Worked example: a computed minibinder against a bacterial zinc protease-like domain

The target is a putative ATP-dependent zinc protease domain-containing protein from a bacterium.

Target sequence: MASGERGRDLPSLGWKERVGLPAWGLALKALVDPVSALSTLAVERIERVGRLRDEEGRLRLVLRLEVPVGRGRQRVKQVYAFYRRRTRLGEGLGDCVVVRTALALGEQLWEGELALVPSRRQYFLHLGRADLVGRFRVDPARVYAHPLRRRAFQPSPLLPLPETDKAAG

Starting binder sequence: MLKLLLEMKKELEKEVEKSKNKKKYEKDFDKFIKELDKIIEEIEINAPDEKDKKYQILIAKAIRLVNYIGYFIALND

Backbone model:
């Protein structure tokens, strides 16, 4: 196991950052939220639309999500995600659907889980401790310290394209 | 799921038309859309049964391609 992951060596995020969701074709402004255990995403609607096999070959329920991506004209984007489980965000709170998707921030790309919550006024995506610990430090004096990179578009183990034909390509 | 994929393709084409970099990446977008169309055609001709493993693999591949194109647009403004 690599021992190079130390707190002072981790990149520092501002209190808000731009986060890519490459498997959904989105980039959103995110609040960096170490108070919450899980990352959360505001959605306007969740709809069950069928089943498909994931990268591991397992048949999974597919959800259509309406994700708010702007203000003014009530802009939403429809995205499709695999259902993972339900969870509760705290005592007395209702159940939330959890989905798993690729997250990109600066030069990092990883698989995260997003608990889906009712709409918010702004910062529709919050990054919680599950996606921060061991990966980032937080600097409350900064904003947008890590612009998204084109590298997140490249085929990779975290961007689920079949590796059926990679000759000379 | 094919109906869903076709809806996603229609929305993607709208996003391409609205892209600030539409003209700059016109050849790339044309290539991506042609690749998507090939997958859709393969589904329609060779894997019409939604329960078929080949159908499910091809649908998932097409959805991933649609989303990669959308992300390409989002990154390049």
């Amino acid at each position: 196991m690599a021992s190079g992951e130390r707190g002072r060596d981790l990149p520092s995020l501002g209190w808000k950052e731009r986060v890519g969701l490459p498997a959904w074709g989105l980039a959103l402004k995110a609040l960096v939220d170490p108070v919450s255990a899980l990352s959360t995403l505001a959605v306007e609607r969740i709809e069950r639309v069928g089943r498909l096999r994931d990268e591991e070959g397992r048949l999974r329920l597919v959800l259509r999500l309406e994700v708010p991506v702007g203000r003014g004209r009530q802009r939403v984007k429809q995205v499709y995600a695999f259902y993972r489980r339900r969870t509760r965000l705290g005592e007395g709170l209702g159940d939330c659907v959890v989905v798993r998707t690729a997250l990109a921030l600066g030069e990092q790309l990883w698989e995260g889980e997003l608990a889906l919550v009712p709409s918010r006024r702004q910062y529709f995506l919050h990054l919680g401790r599950a996606d921060l610990v061991g990966r980032f430090r937080v600097d409350p004096a900064r904003v947008y310290a890590h612009p998204l990179r084109r590298r997140a578009f490249q085929p990779s183990p975290l961007l689920p394209l079949p590796e059926t034909d990679k000759a000379a390509g | 799921m094919l109906k869903l994929l076709l809806e996603m393709k229609k929305e993607l084409e709208k996003e391409v038309e609205k892209s600030k970099n539409k003209k700059k990446y016109e050849k790339d977008f044309d290539k991506f859309i042609k690749e998507l169309d090939k997958i859709i055609e393969e589904i329609e001709i060779n894997a019409p049964d939604e329960k078929d493993k080949k159908y499910q693999i091809l649908i998932a591949k097409a959805i991933r391609l649609v989303n990669y194109i959308g992300y390409f647009i989002a990154l390049n403004d």

The structures and the binding outcomes described here all come from computation; none was measured in a laboratory.

The first variant, built with the starting design as the template, carried F to M at position 32 in helix 2 and F to M at position 72 in helix 3. Its predicted affinity was about the same as the template's, so neither mutation was kept. Both phenylalanines had packed on the target's F153. Neither methionine was given a settled position by the model, so the contacts do not explain the result. Methionine is also large and nonpolar, which may be why little changed.

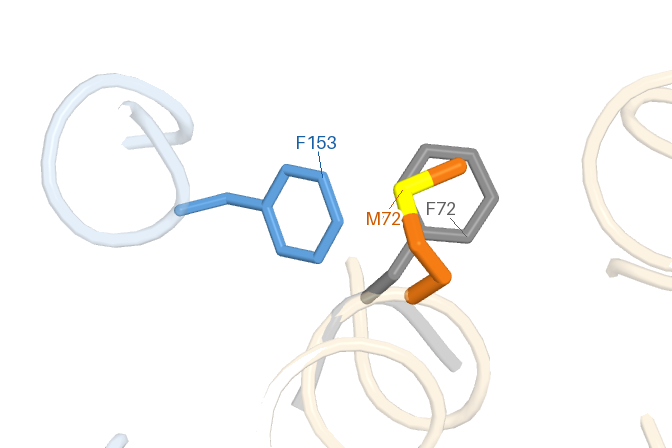
F72M on the binder, with the target's F153; the old side chain is gray, the new one orange and the target residue blue. Throughout, dashed lines are the polar contacts of just the one model drawn; the description keeps to bonds found in a majority of the models.

The second variant combined E to M at position 15 in helix 1 with Q to L at position 56 in helix 3. It was predicted to bind worse, and the template stayed as it was. E15 had formed a salt bridge with the target's K77, while Q56 had hydrogen-bonded to and packed on the target's R53. Neither new side chain was placed reliably. Both mutations swapped a polar or charged group for a nonpolar one opposite a positive target residue, a likely cost, though the pair cannot be separated.

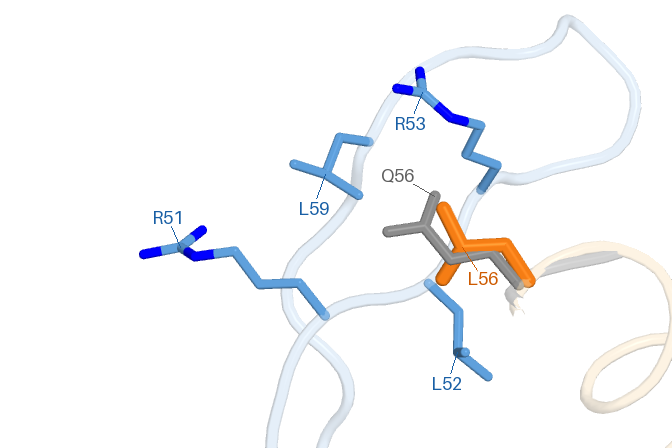
Q56L on the binder, with the target's R51, L52, R53 and L59.

Next came Y to M at position 68 and L to W at position 75, both in helix 3. Together they were computed to be unfavorable and were dropped. Y68 had packed on the target's F153, and L75 on its L148. The model settled on no position for either replacement, so the contacts do not show which one did the harm.

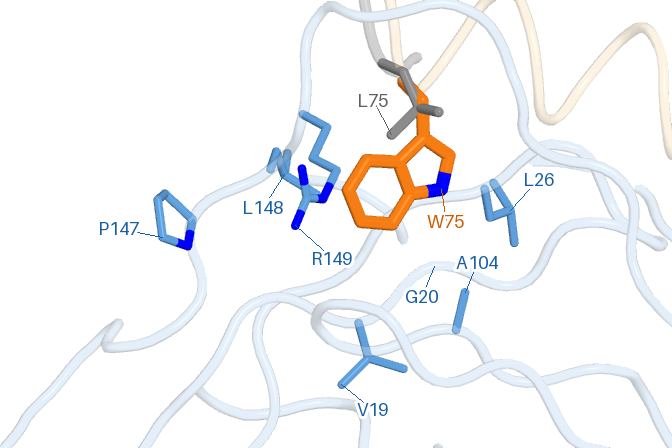
L75W on the binder, with the target's V19, G20, L26, A104, P147, L148 and R149.

The fourth variant held three mutations: M to L at position 8 in helix 1, F to W at position 32 in helix 2, and L to F at position 65 in helix 3. It was predicted to strengthen binding by a large margin, and all three were carried into a new template. L8 kept the packing of M8 on the target's Y80. W32 moved from F153 to P155. The clearest change was at position 65, where leucine had made no steady contact and phenylalanine packed on P155, S156 and P157. Around it, I39 gained contact with P157, and Y68 and I69 with P155, while F72 left F153. A flat aromatic ring commonly packs well on proline, which probably helped, but the three mutations were not tested apart.

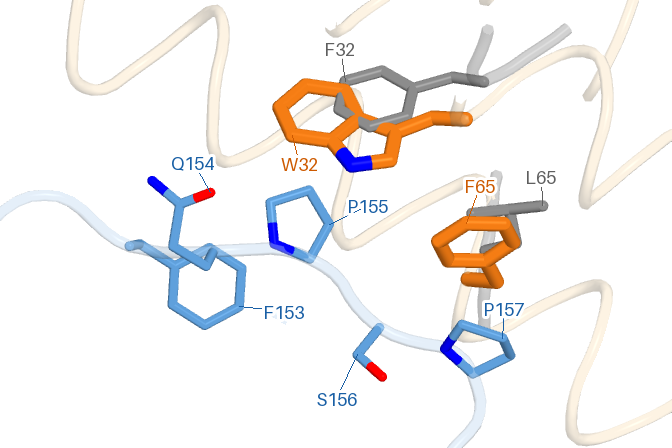
L65F and F32W on the binder, with the target's F153, Q154, P155, S156 and P157.

On this template, L to F at position 4, Y to L at position 68 and F to M at position 72 were tried together. Predicted affinity was far lower, and the template was retained. L4 had packed on the target's Y80, Y68 on P22, F153, P155 and L159, and F72 on P155. None of the three new side chains had a dependable position. Two aromatic rings were lost beside the target's prolines, a plausible part of the penalty.

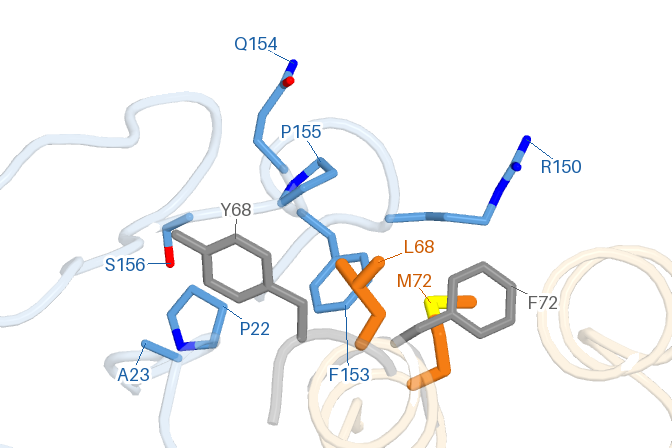
Y68L and F72M on the binder, with the target's P22, A23, R150, F153, Q154, P155 and S156.

The sixth variant changed three helix 3 residues: A to I at position 60, K to Y at position 61 and F to S at position 65. It was predicted to bind far worse and was set aside. Two positions actually gained contact: I60 touched the target's L52, R53 and D54 where A60 had met only L52, and Y61 packed on L158. S65, however, had only a faint contact with L159 in place of F65's packing on P155, S156 and P157, and I39 and I69 lost their proline contacts. Serine is small and polar, so it probably could not fill the space the ring had occupied.

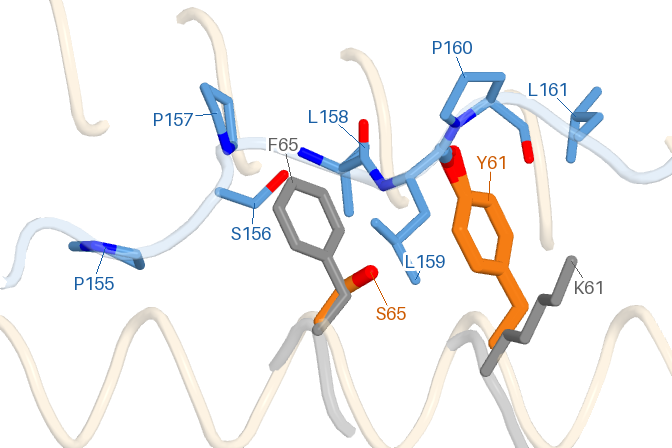
F65S and K61Y on the binder, with the target's P155, S156, P157, L158, L159, P160 and L161.

Then I to V at position 59 and Y to V at position 71, both in helix 3, were introduced. This pair was computed to be strongly unfavorable, and the template did not change. I59 had packed on the target's L52, and Y71 on G20, L21, P22, L26 and F153. Neither valine was confidently placed. Y71 had the broader contact, and valine is much smaller than tyrosine, so lost surface there is a reasonable suspect, though not an isolated one.

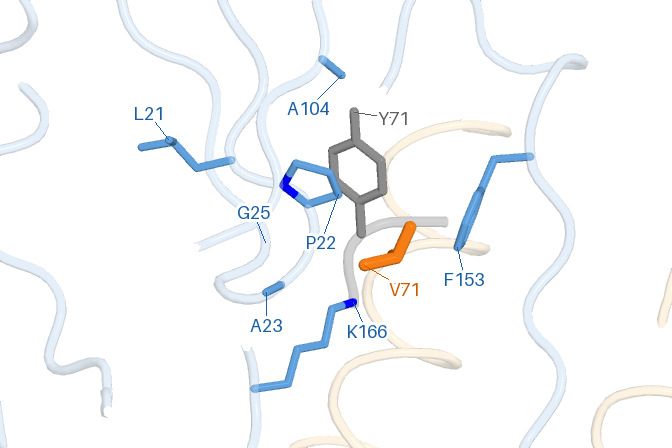
Y71V on the binder, with the target's L21, P22, A23, G25, A104, F153 and K166.

The eighth variant paired I to S at position 39 in helix 2 with Q to A at position 56 in helix 3. It was predicted to weaken binding, and neither mutation was adopted. S39 lost the packing of I39 on the target's P157. A56 still packed on R53 but, having no polar group in its side chain, lost the hydrogen bond. K53 of the binder also came away from the target's R53, while F72 regained F153. Either mutation could account for the loss.

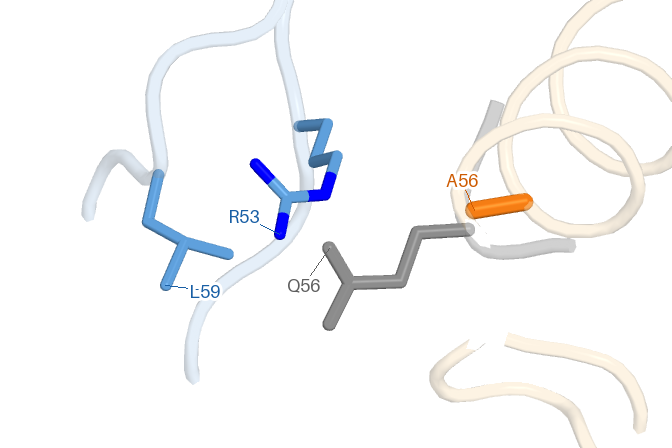
Q56A on the binder, with the target's R53 and L59.

I to V at position 57 and F to I at position 65, both in helix 3, followed. Predicted affinity was lower, and the template stood. V57 packed on the target's R53, which I57 had only grazed. I65 made no steady contact, and I39 and I69 again lost theirs with P157 and P155. Isoleucine is nonpolar but has no flat ring, which may be why it did not replace phenylalanine.

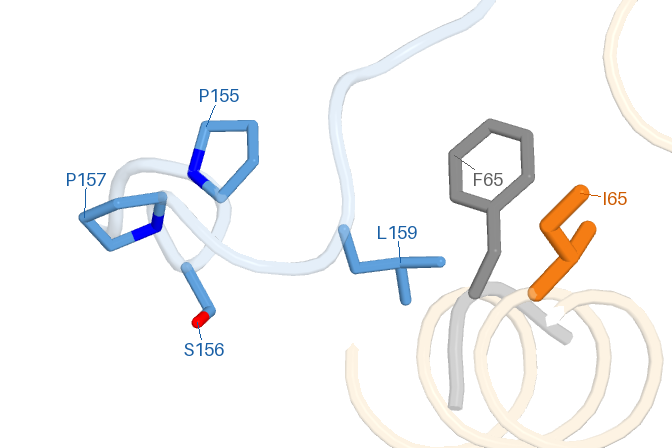
F65I on the binder, with the target's P155, S156, P157 and L159.

The tenth variant had E to D at position 15 in helix 1 and E to P at position 35 in helix 2. It was computed to be neutral, and the template was left alone. D15 kept the salt bridge to the target's K77, as expected when the negative charge is preserved. P35, like E35, only grazed P157. The whole pose shifted: M1, K53 and I57 gained contacts with R53, G57 and E55, while I39 lost P157, I59 lost L52 and F65 lost S156. These gains and losses may have offset one another.

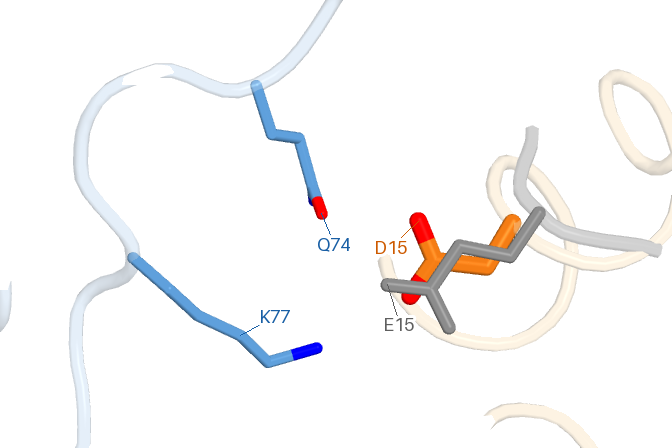
E15D on the binder, with the target's Q74 and K77.

Three helix 3 mutations came next: I to V at position 63, F to V at position 65 and Y to W at position 68. The variant was predicted to bind far worse and was not carried forward. I63 had barely met the target's L52, and V63 did not hold it. V65 lost the whole contact with P155, S156 and P157, and with it went the proline contacts of I39 and I69. W68 kept F153 and P155 and added S156, but gave up P22 and L159. Valine's small size at position 65 probably contributed.

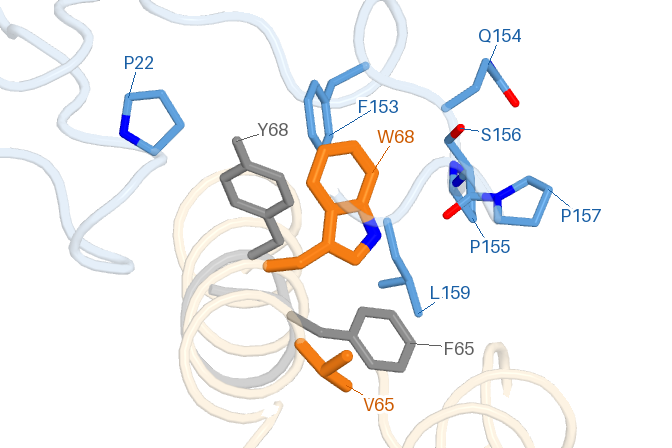
Y68W and F65V on the binder, with the target's P22, F153, Q154, P155, S156, P157 and L159.

Another variant joined L to M at position 4 in helix 1 with K to F at position 61 and Y to V at position 68 in helix 3. It was predicted to weaken binding, so the template persisted. M4 still packed on the target's Y80, and F61 gained P157 and L159. V68 held F153 and P155 but lost P22 and L159. The smaller side chain at position 68 is a likely contributor, and the new contacts of F61 did not make up for the loss.

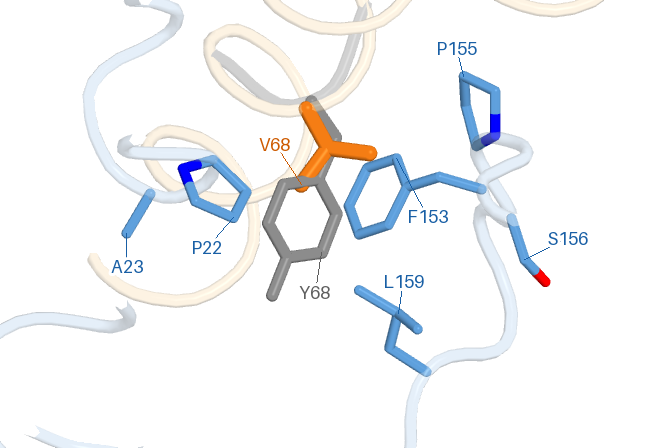
Y68V on the binder, with the target's P22, A23, F153, P155, S156 and L159.

L to H at position 4 in helix 1 and A to T at position 60 in helix 3 were then combined. The pair was predicted to bind better, and both mutations entered the template. H4 packed on the target's V49 as well as Y80, and hydrogen-bonded to Y80. T60 exchanged A60's packing on L52 for packing on F82 and a hydrogen bond to the backbone of R53. Q56 gained L52, and F72 gained F153. Both new side chains can hydrogen-bond, which leucine and alanine side chains cannot, and this may explain the gain.

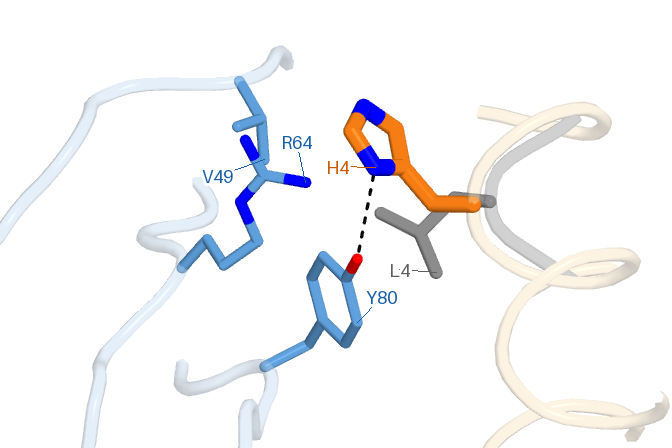
L4H on the binder, with the target's V49, R64 and Y80.

The following variant made A to Y at position 47, in a loop, T to A at position 60 and F to I at position 65. It was computed to be unfavorable, and T60 and F65 stayed in the template. Y47, like A47, made no steady contact. A60 returned to L52 and lost the hydrogen bond to the backbone of R53. I65 again found no steady contact, and I39, I69 and F72 lost theirs with the prolines. Two useful-looking contacts disappeared at once, so the blame cannot be divided.

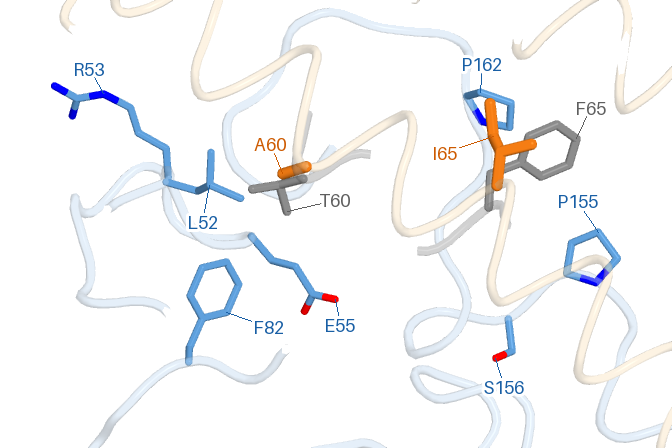
T60A and F65I on the binder, with the target's L52, R53, E55, F82, P155, S156 and P162.

K to E at position 53 and A to I at position 74, both in helix 3, made up the next variant. It was predicted to strengthen binding, and both mutations were adopted. E53 packed on the target's R53, as K53 had, but with opposite rather than like charge. A74 had made no steady contact, whereas I74 packed on L26, a nonpolar match. R64 of the binder also gained A23. Either mutation, or both, may have helped.

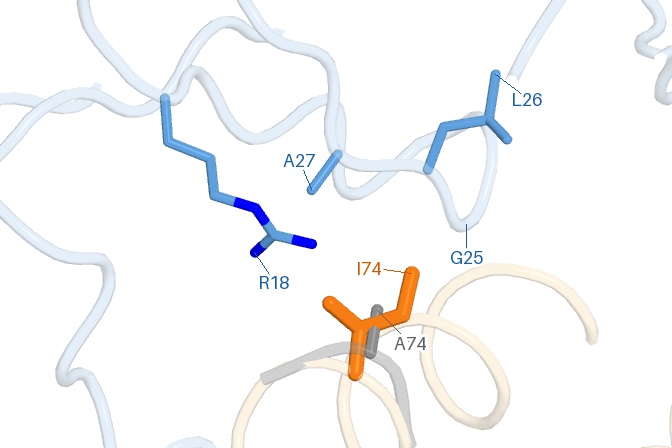
A74I on the binder, with the target's R18, G25, L26 and A27.

This variant is the overall best, predicted to bind far better than the starting design. It differs from the start by L4H, M8L, F32W, K53E, A60T, L65F and A74I.

Final binder sequence: MLKHLLELKKELEKEVEKSKNKKKYEKDFDKWIKELDKIIEEIEINAPDEKDEKYQILITKAIRFVNYIGYFIILND

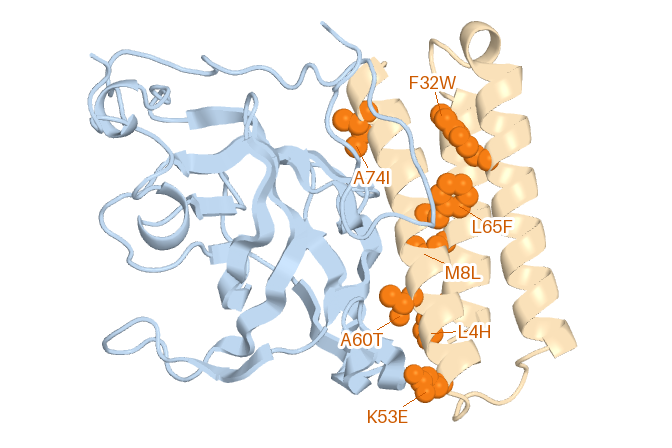
The whole final complex, with the target in pale blue, the binder in pale orange and the side chains that differ from the start as orange spheres.

Taken together, the predictions favor a binder that meets this target with helix 3 and supports it from helices 1 and 2. The most consistent lesson concerns the target's proline-rich stretch, P155 to P157. Phenylalanine at position 65 arrived with a large predicted gain, and every variant that replaced it, with serine, isoleucine or valine, was predicted to be worse, though always alongside other mutations. Tyrosine at position 68 looks similarly valuable: methionine, leucine, tryptophan and valine all appeared in weaker variants, so neither bulk nor a ring alone seems enough. Y71, with its broad contact around L21, P22 and F153, also appears best left large and aromatic, on the evidence of one paired test.

Around the target's positive residues, the predictions favor polar or negative side chains. An acid at position 15 suits K77, and aspartate served about as well as glutamate. Glutamine at position 56 suits R53; leucine and alanine there both came with weaker predictions. Glutamate at position 53 is a reasonable choice beside the same arginine. At position 4, histidine came with a gain, while phenylalanine and methionine appeared in weaker variants. At position 60, threonine was favored over alanine in both directions of exchange, and isoleucine appeared in a much weaker variant, but other mutations were always present.

The predictions advise against shrinking the side chains that face the prolines, removing polar groups opposite R53 and K77, or counting contacts as proof of benefit. Tyrosine and phenylalanine at position 61 both gained contact in variants that were predicted to bind worse.